The target is an S24 family peptidase from Bacteroidota.

Target sequence: MKKESSTIPLYELYAAAGTFSELQSEKSFTELEVPKKYAYSDYFACKVIGESMNKKIPNGSICLFKKYTGGARSGKIFLIENHDKQDPDFNSAFTVKTYFSQKKVSSEGWEHSEIILKPYSYDSKYKDITINKENAPEMKTIGEFIKVLD

Starting minibinder sequence: NLKKIIKIIIAKLKKEYKKVQNLLEEVVDARGESDKSIDKKFKLIQKILYDQEEAIDDSILMLEAILKQL

All structures and changes in binding described here came from computation, not from measurement.

The first mutant was L24Q, and its predicted affinity was about that of the starting design. Neither leucine nor glutamine at this position in the binder's first helix made steady contact with the target, which probably explains the tolerance. Binder Asp39 lost its packing against target Tyr40 at no evident cost. The swap was not kept.

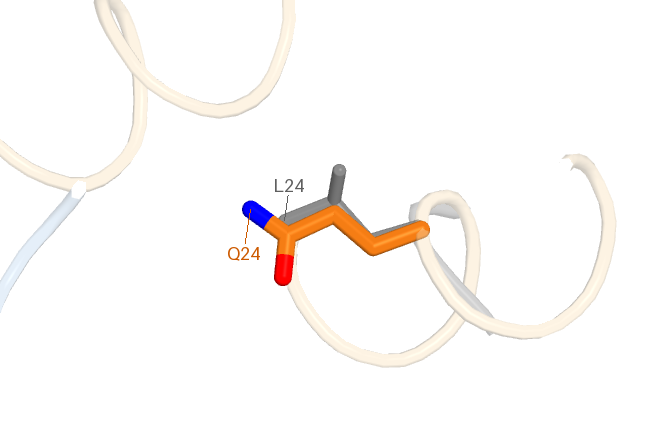
L24Q, with no target residue near enough to draw; close-ups show the old side chain in gray, the new one in orange and target residues in blue. The close-ups each come from a single predicted structure, whose polar contacts are dashed; only those that persist from model to model count as bonds in the text.

Y50R was judged likely to bind far more loosely than the starting design. Tyr50, in the binder's second helix, had hydrogen-bonded to target Lys66 and lain against the loop residues Gly70 and Gly71. Glycines leave backbone exposed for a flat ring to rest on. Arginine would replace that ring with a flexible chain and bring positive charge near Lys66, though the mutant gave no reliable complex in which to check this.

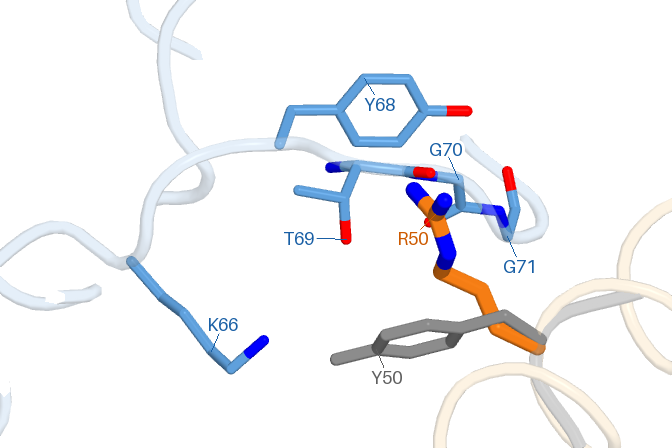
Y50R laid onto the earlier design's pose, with target Lys66, Tyr68, Thr69, Gly70 and Gly71.

With L61F, binding was expected to weaken sharply. Leu61, further along the second helix, had nestled against Ser101 and Lys103 on a target strand. Phenylalanine is also hydrophobic, but it is larger and more rigid, so shape may matter here as much as greasiness. The mutant could not be placed on the target with confidence.

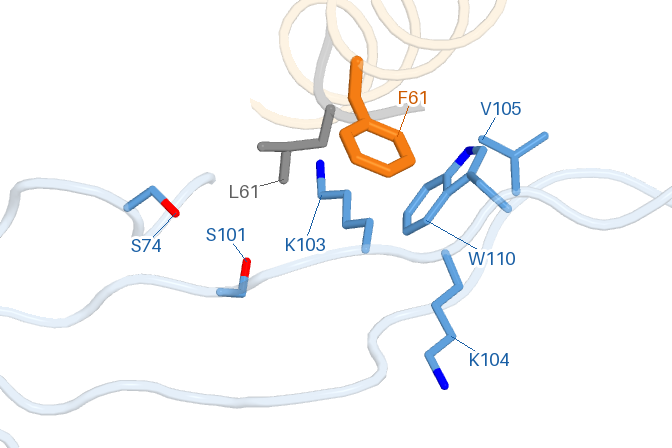
L61F, with target Ser74, Ser101, Lys103, Val105 and Trp110.

Predicted affinity fell steeply after Y50F+E53K. Binder Glu53 had formed a salt bridge with target Lys76, packed against Ala72 and hydrogen-bonded to its backbone. Lysine would turn that charge attraction into repulsion, while phenylalanine at binder position 50 would lack the hydroxyl that reached target Lys66. No dependable binding mode emerged, and either swap could have been responsible.

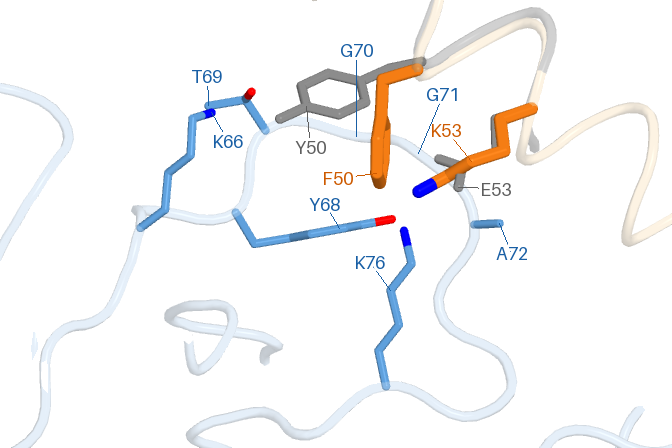
Y50F+E53K laid onto the earlier design's pose, with target Lys66, Gly70, Gly71, Ala72 and Lys76.

The mutant E53A+D57S came out as probably a much looser binder than the starting design. Binder Asp57, one helical turn from Glu53, had touched target Ala72 and hydrogen-bonded to Ser74. Shortening both acidic side chains plausibly left this loop and target Lys76 without partners. The mutant's position on the target was uncertain, and the two effects could not be separated.

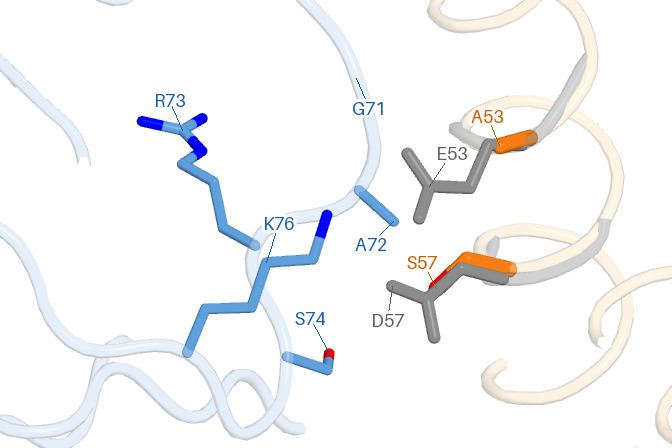
E53A+D57S laid onto the earlier design's pose, with target Gly71, Ala72, Arg73, Ser74 and Lys76.

When Y50D+A65E was applied, the modelled association became much weaker, with no trustworthy pose. Aspartate could in principle attract target Lys66, but it is too short to cover the glycines as binder Tyr50 had. Binder Ala65 had sat against target Lys103, where glutamate would offer a complementary charge but need more room. Charge matching alone seemed insufficient for this pair.

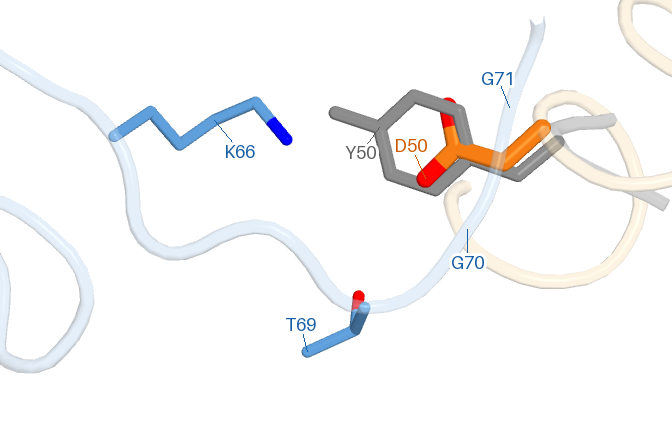
Y50D, with target Lys66, Thr69, Gly70 and Gly71.

Following D57Q, predicted affinity rose above that of the starting design. Binder Asp57 had packed against target Ala72 and hydrogen-bonded to Ser74. Gln57 packed against both and hydrogen-bonded to the backbone of Arg73 and Ser74. Glutamine is longer, and its amide can donate as well as accept hydrogen bonds, which probably suited the exposed backbone of this loop.

The gain came even though binder Arg31 lost a backbone hydrogen bond with target Tyr40, and binder Lys36 let go of target Ala39 and Tyr40. D57Q became the best design so far and the basis for what followed.

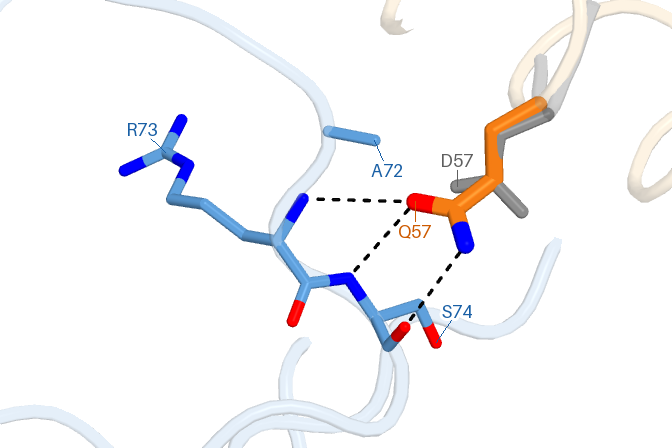
D57Q, with target Ala72, Arg73 and Ser74.

Y17K was flagged as probably far looser than the best design so far. Tyr17 had reached from the binder's first helix to pack against target Ala72, whereas lysine only grazed Ser74. Binder Gln57 also lost its packing on Ser74 and its hydrogen bonds to the loop backbone, although binder Glu54 gained one to the backbone of target Gly71. The ring may therefore have both covered Ala72 and helped hold Gln57 in place.

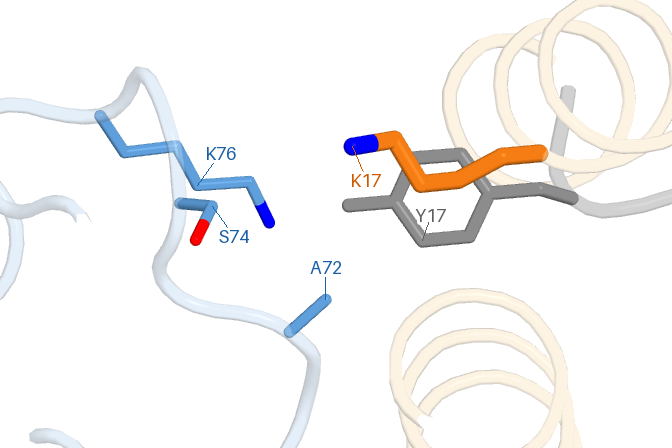
Y17K, with target Ala72, Ser74 and Lys76.

Under Q46P+Y50V, the binder's hold on the target was expected to weaken greatly. Binder Gln46 had only brushed target Asp42 and Lys66, but proline lacks a backbone amide hydrogen and tends to disrupt a helix. Valine at binder position 50 could supply neither the tyrosine's broad face nor its hydrogen bond. Either might explain why no convincing complex was found.

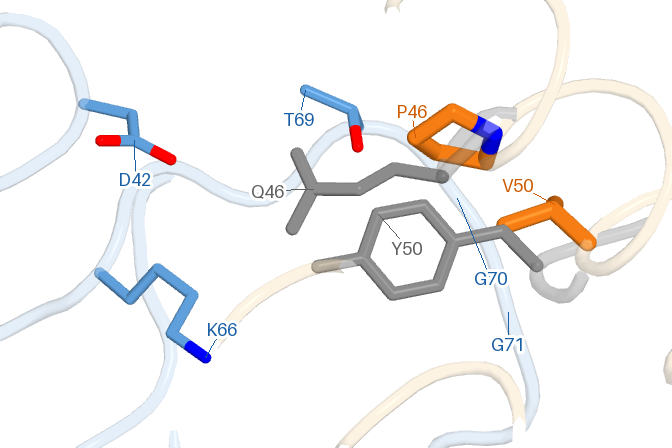
Q46P+Y50V, with target Asp42, Lys66, Thr69, Gly70 and Gly71.

Computed affinity dropped far below that of the best design so far after R31S+Q57F. Arg31, in the binder's first helix, had lain against target Tyr40 and formed a salt bridge with Asp42, and serine has neither the length nor the charge for this. Phenylalanine could not reproduce the hydrogen bonds of binder Gln57 to the target loop. With both changed and the pose unresolved, their separate costs remained unknown.

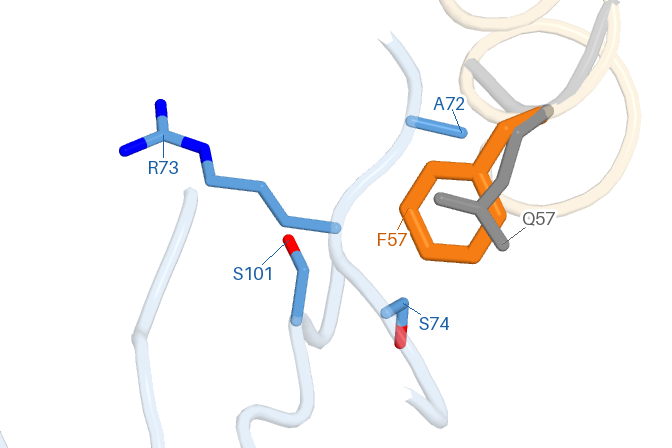
Q57F laid onto the earlier design's pose, with target Ala72, Arg73, Ser74 and Ser101.

V28W+D39R was judged likely to bind much more weakly. Binder Val28 in the first helix had made only glancing contact with target Tyr43 and Lys66, as had Asp39 in the second with target Ser41. Both replacements were much larger and one reversed a charge, so crowding or repulsion was possible. No reliable pose was obtained, and the faint original contacts did not explain so large a loss.

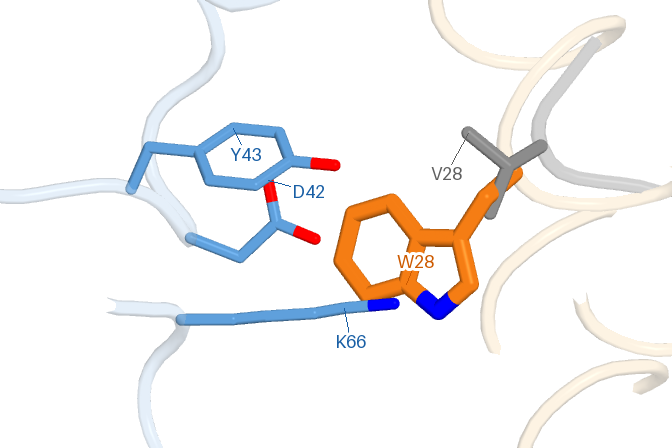
V28W laid onto the earlier design's pose, with target Asp42, Tyr43 and Lys66.

With E33K, binding was predicted to persist essentially unchanged. Glu33, in the binder's first helix, had merely skimmed target Lys3 and Tyr40, and lysine made no lasting contact. Even a charge reversal seemed to matter little at this fringe of the interface. The swap was not carried forward.

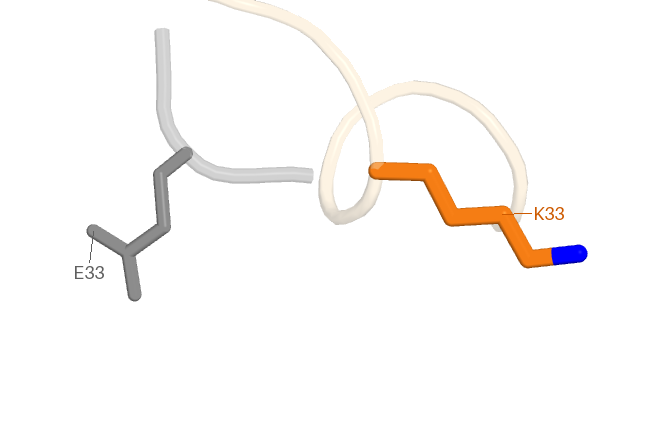
E33K, with the old binder laid onto the new pose and no target residue near enough to draw.

Predicted affinity decreased markedly following E33F+L61Q. Binder Phe33 found no stable partner on the target. Gln61 hydrogen-bonded to the backbone of target Ser101, replacing the leucine's packing against Ser101 and Lys103. Nearby, binder Ala65 lost contact with target Lys103 and Gln69 lost its hydrogen bond to the backbone of target Val105, while binder Ile66 gained packing against target Trp110. These shifts suggested that the polar glutamine fitted poorly, though a contribution from Phe33 could not be excluded.

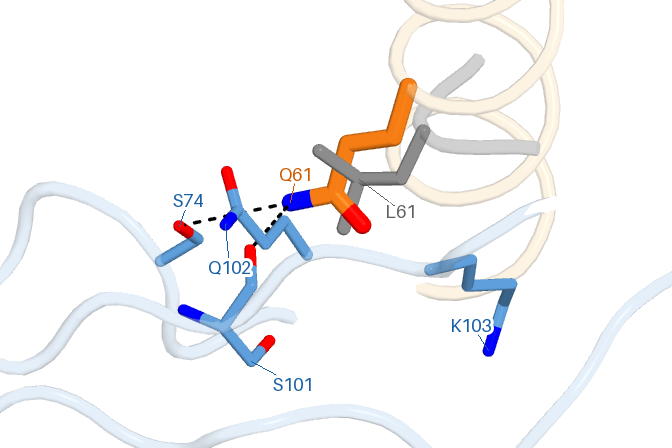
L61Q, with target Ser74, Ser101, Gln102 and Lys103.

Q69E came out as probably indistinguishable in affinity from the best design so far. Gln69, near the binder's C-terminus, had packed against target Val105 and hydrogen-bonded to its backbone. Glutamate made no persistent contact, so those interactions apparently contributed little, as is common at a helix end. Gln69 was retained.

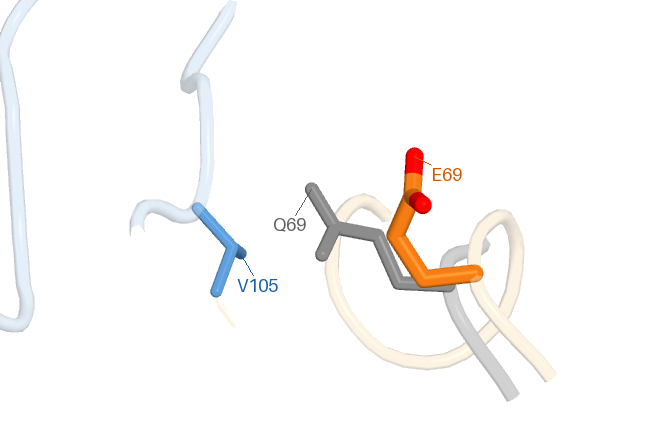
Q69E, with target Val105.

When E33W+K43N was applied, binding was expected to weaken. Binder Trp33 did not engage the target steadily. Asn43, in the second helix, hydrogen-bonded to target Ser41, which the lysine had only grazed. Binder Lys36 and Glu54 also gained hydrogen bonds to the backbone of target Ala39 and Gly71, respectively, but binder Tyr50 traded its hydrogen bond with target Lys66 for packing alone. That loss, or the removal of positive charge near target Asp42, may have outweighed the gains. Neither swap was tested by itself.

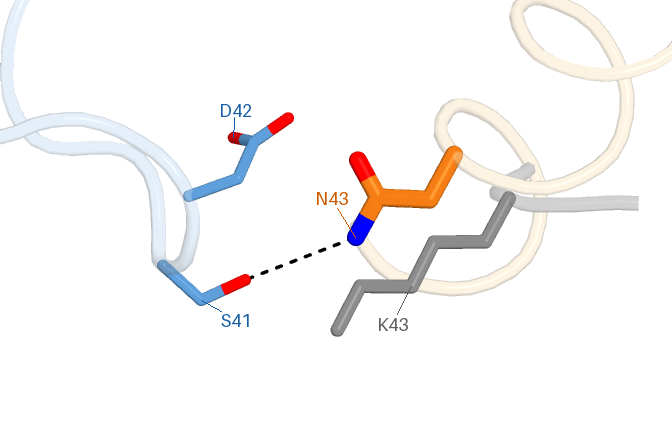
K43N, with target Ser41 and Asp42.

After E26K+Q46D, predicted affinity increased over the best design so far. Position 26, in the binder's first helix, had no steady target contact before or after. Binder Asp46 turned the glutamine's faint touch into a salt bridge with target Lys66, although it also lay close to the like-charged target Asp42.

Binder Lys43 now formed a salt bridge with Asp42, perhaps offsetting that repulsion. Binder Asp29 paired with Lys37 in a target helix, and binder Arg31 regained its backbone hydrogen bond with target Tyr40. Asp46 offered the more direct explanation, but Lys26 could have helped through overall charge. Both swaps were carried forward alongside D57Q.

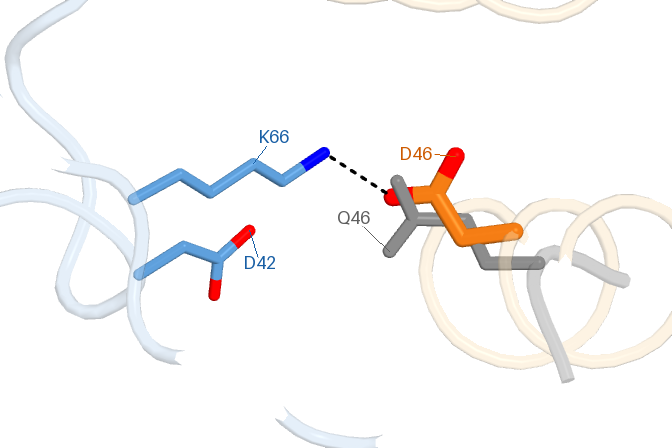
Q46D, with target Asp42 and Lys66.

Q69Y was judged likely to bind about as tightly as the best design so far. Tyrosine kept the glutamine's packing against target Val105 and extended it to Ser106, while binder Asp58 gained a salt bridge with target Lys103. The added contacts brought no clear benefit, again suggesting that this helix end mattered little. The swap was set aside.

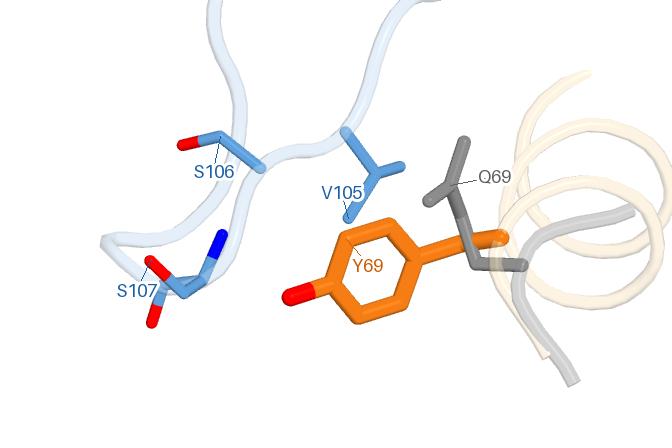
Q69Y, with target Val105, Ser106 and Ser107.

With E54F+L61Y, the modelled interaction weakened severely, and no credible pose remained. Binder Glu54 had rested against target Gly71 and hydrogen-bonded to its backbone, a bond that a phenylalanine side chain cannot make. Tyrosine at binder position 61 brought a bulky ring to the site by target Ser101 and Lys103. The result agreed with L61F, although either swap could have contributed.

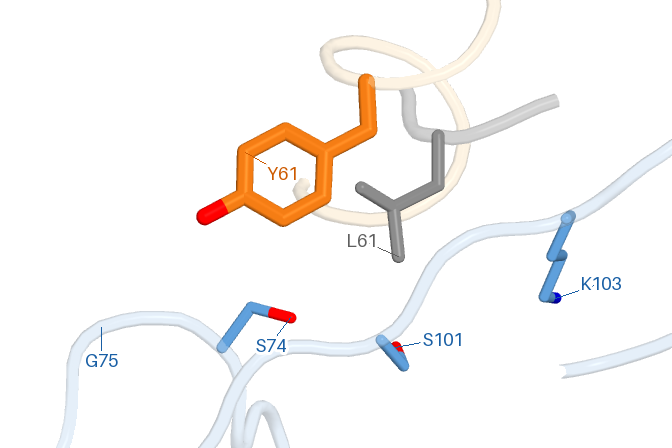
L61Y, with target Ser74, Gly75, Ser101 and Lys103.

The best design overall carried E26K+Q46D+D57Q. It was predicted to bind far better than the starting design, and its interface was modelled with confidence.

Final sequence: NLKKIIKIIIAKLKKEYKKVQNLLEKVVDARGESDKSIDKKFKLIDKILYDQEEAIQDSILMLEAILKQL

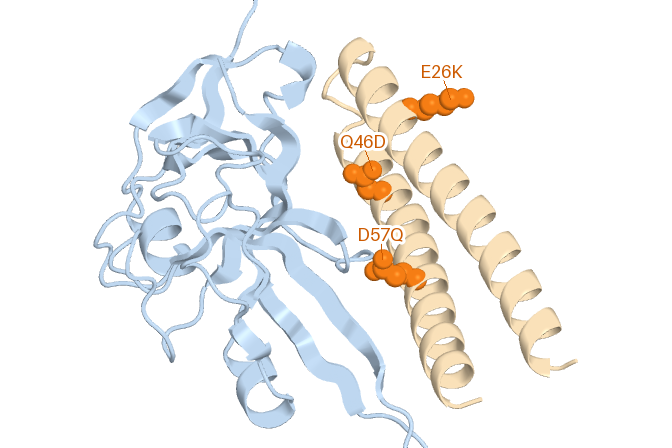
The whole final complex, with the target in pale blue, the binder in pale orange and the side chains that differ from the start as orange spheres.

Taken together, the predictions favored a binder that fitted closely around the target loop from Gly70 to Ser74. They favored tyrosine at binder position 50 to cover the glycines and reach target Lys66, tyrosine at 17 against target Ala72, and glutamine at 57 to hydrogen-bond with the loop backbone. Glutamates at binder positions 53 and 54 also bonded to that backbone, with Glu53 pairing with target Lys76, though neither was changed alone.

On one flank, the predictions favored leucine at binder position 61 against target Ser101 and Lys103, with Met62 and Ala65 packing alongside. On the other, the best design matched charges, setting binder Asp46 against target Lys66, Arg31 and Lys43 against target Asp42, and Asp29 against target Lys37.

The predictions argued against replacing either tyrosine, putting an aromatic or polar residue at binder position 61, or stripping hydrogen-bonding side chains from around the loop. Paired results also cautioned against proline in the second helix and added bulk at binder positions 28 and 39. Single swaps at positions 24, 33 and 69 were tolerated but offered no predicted gain.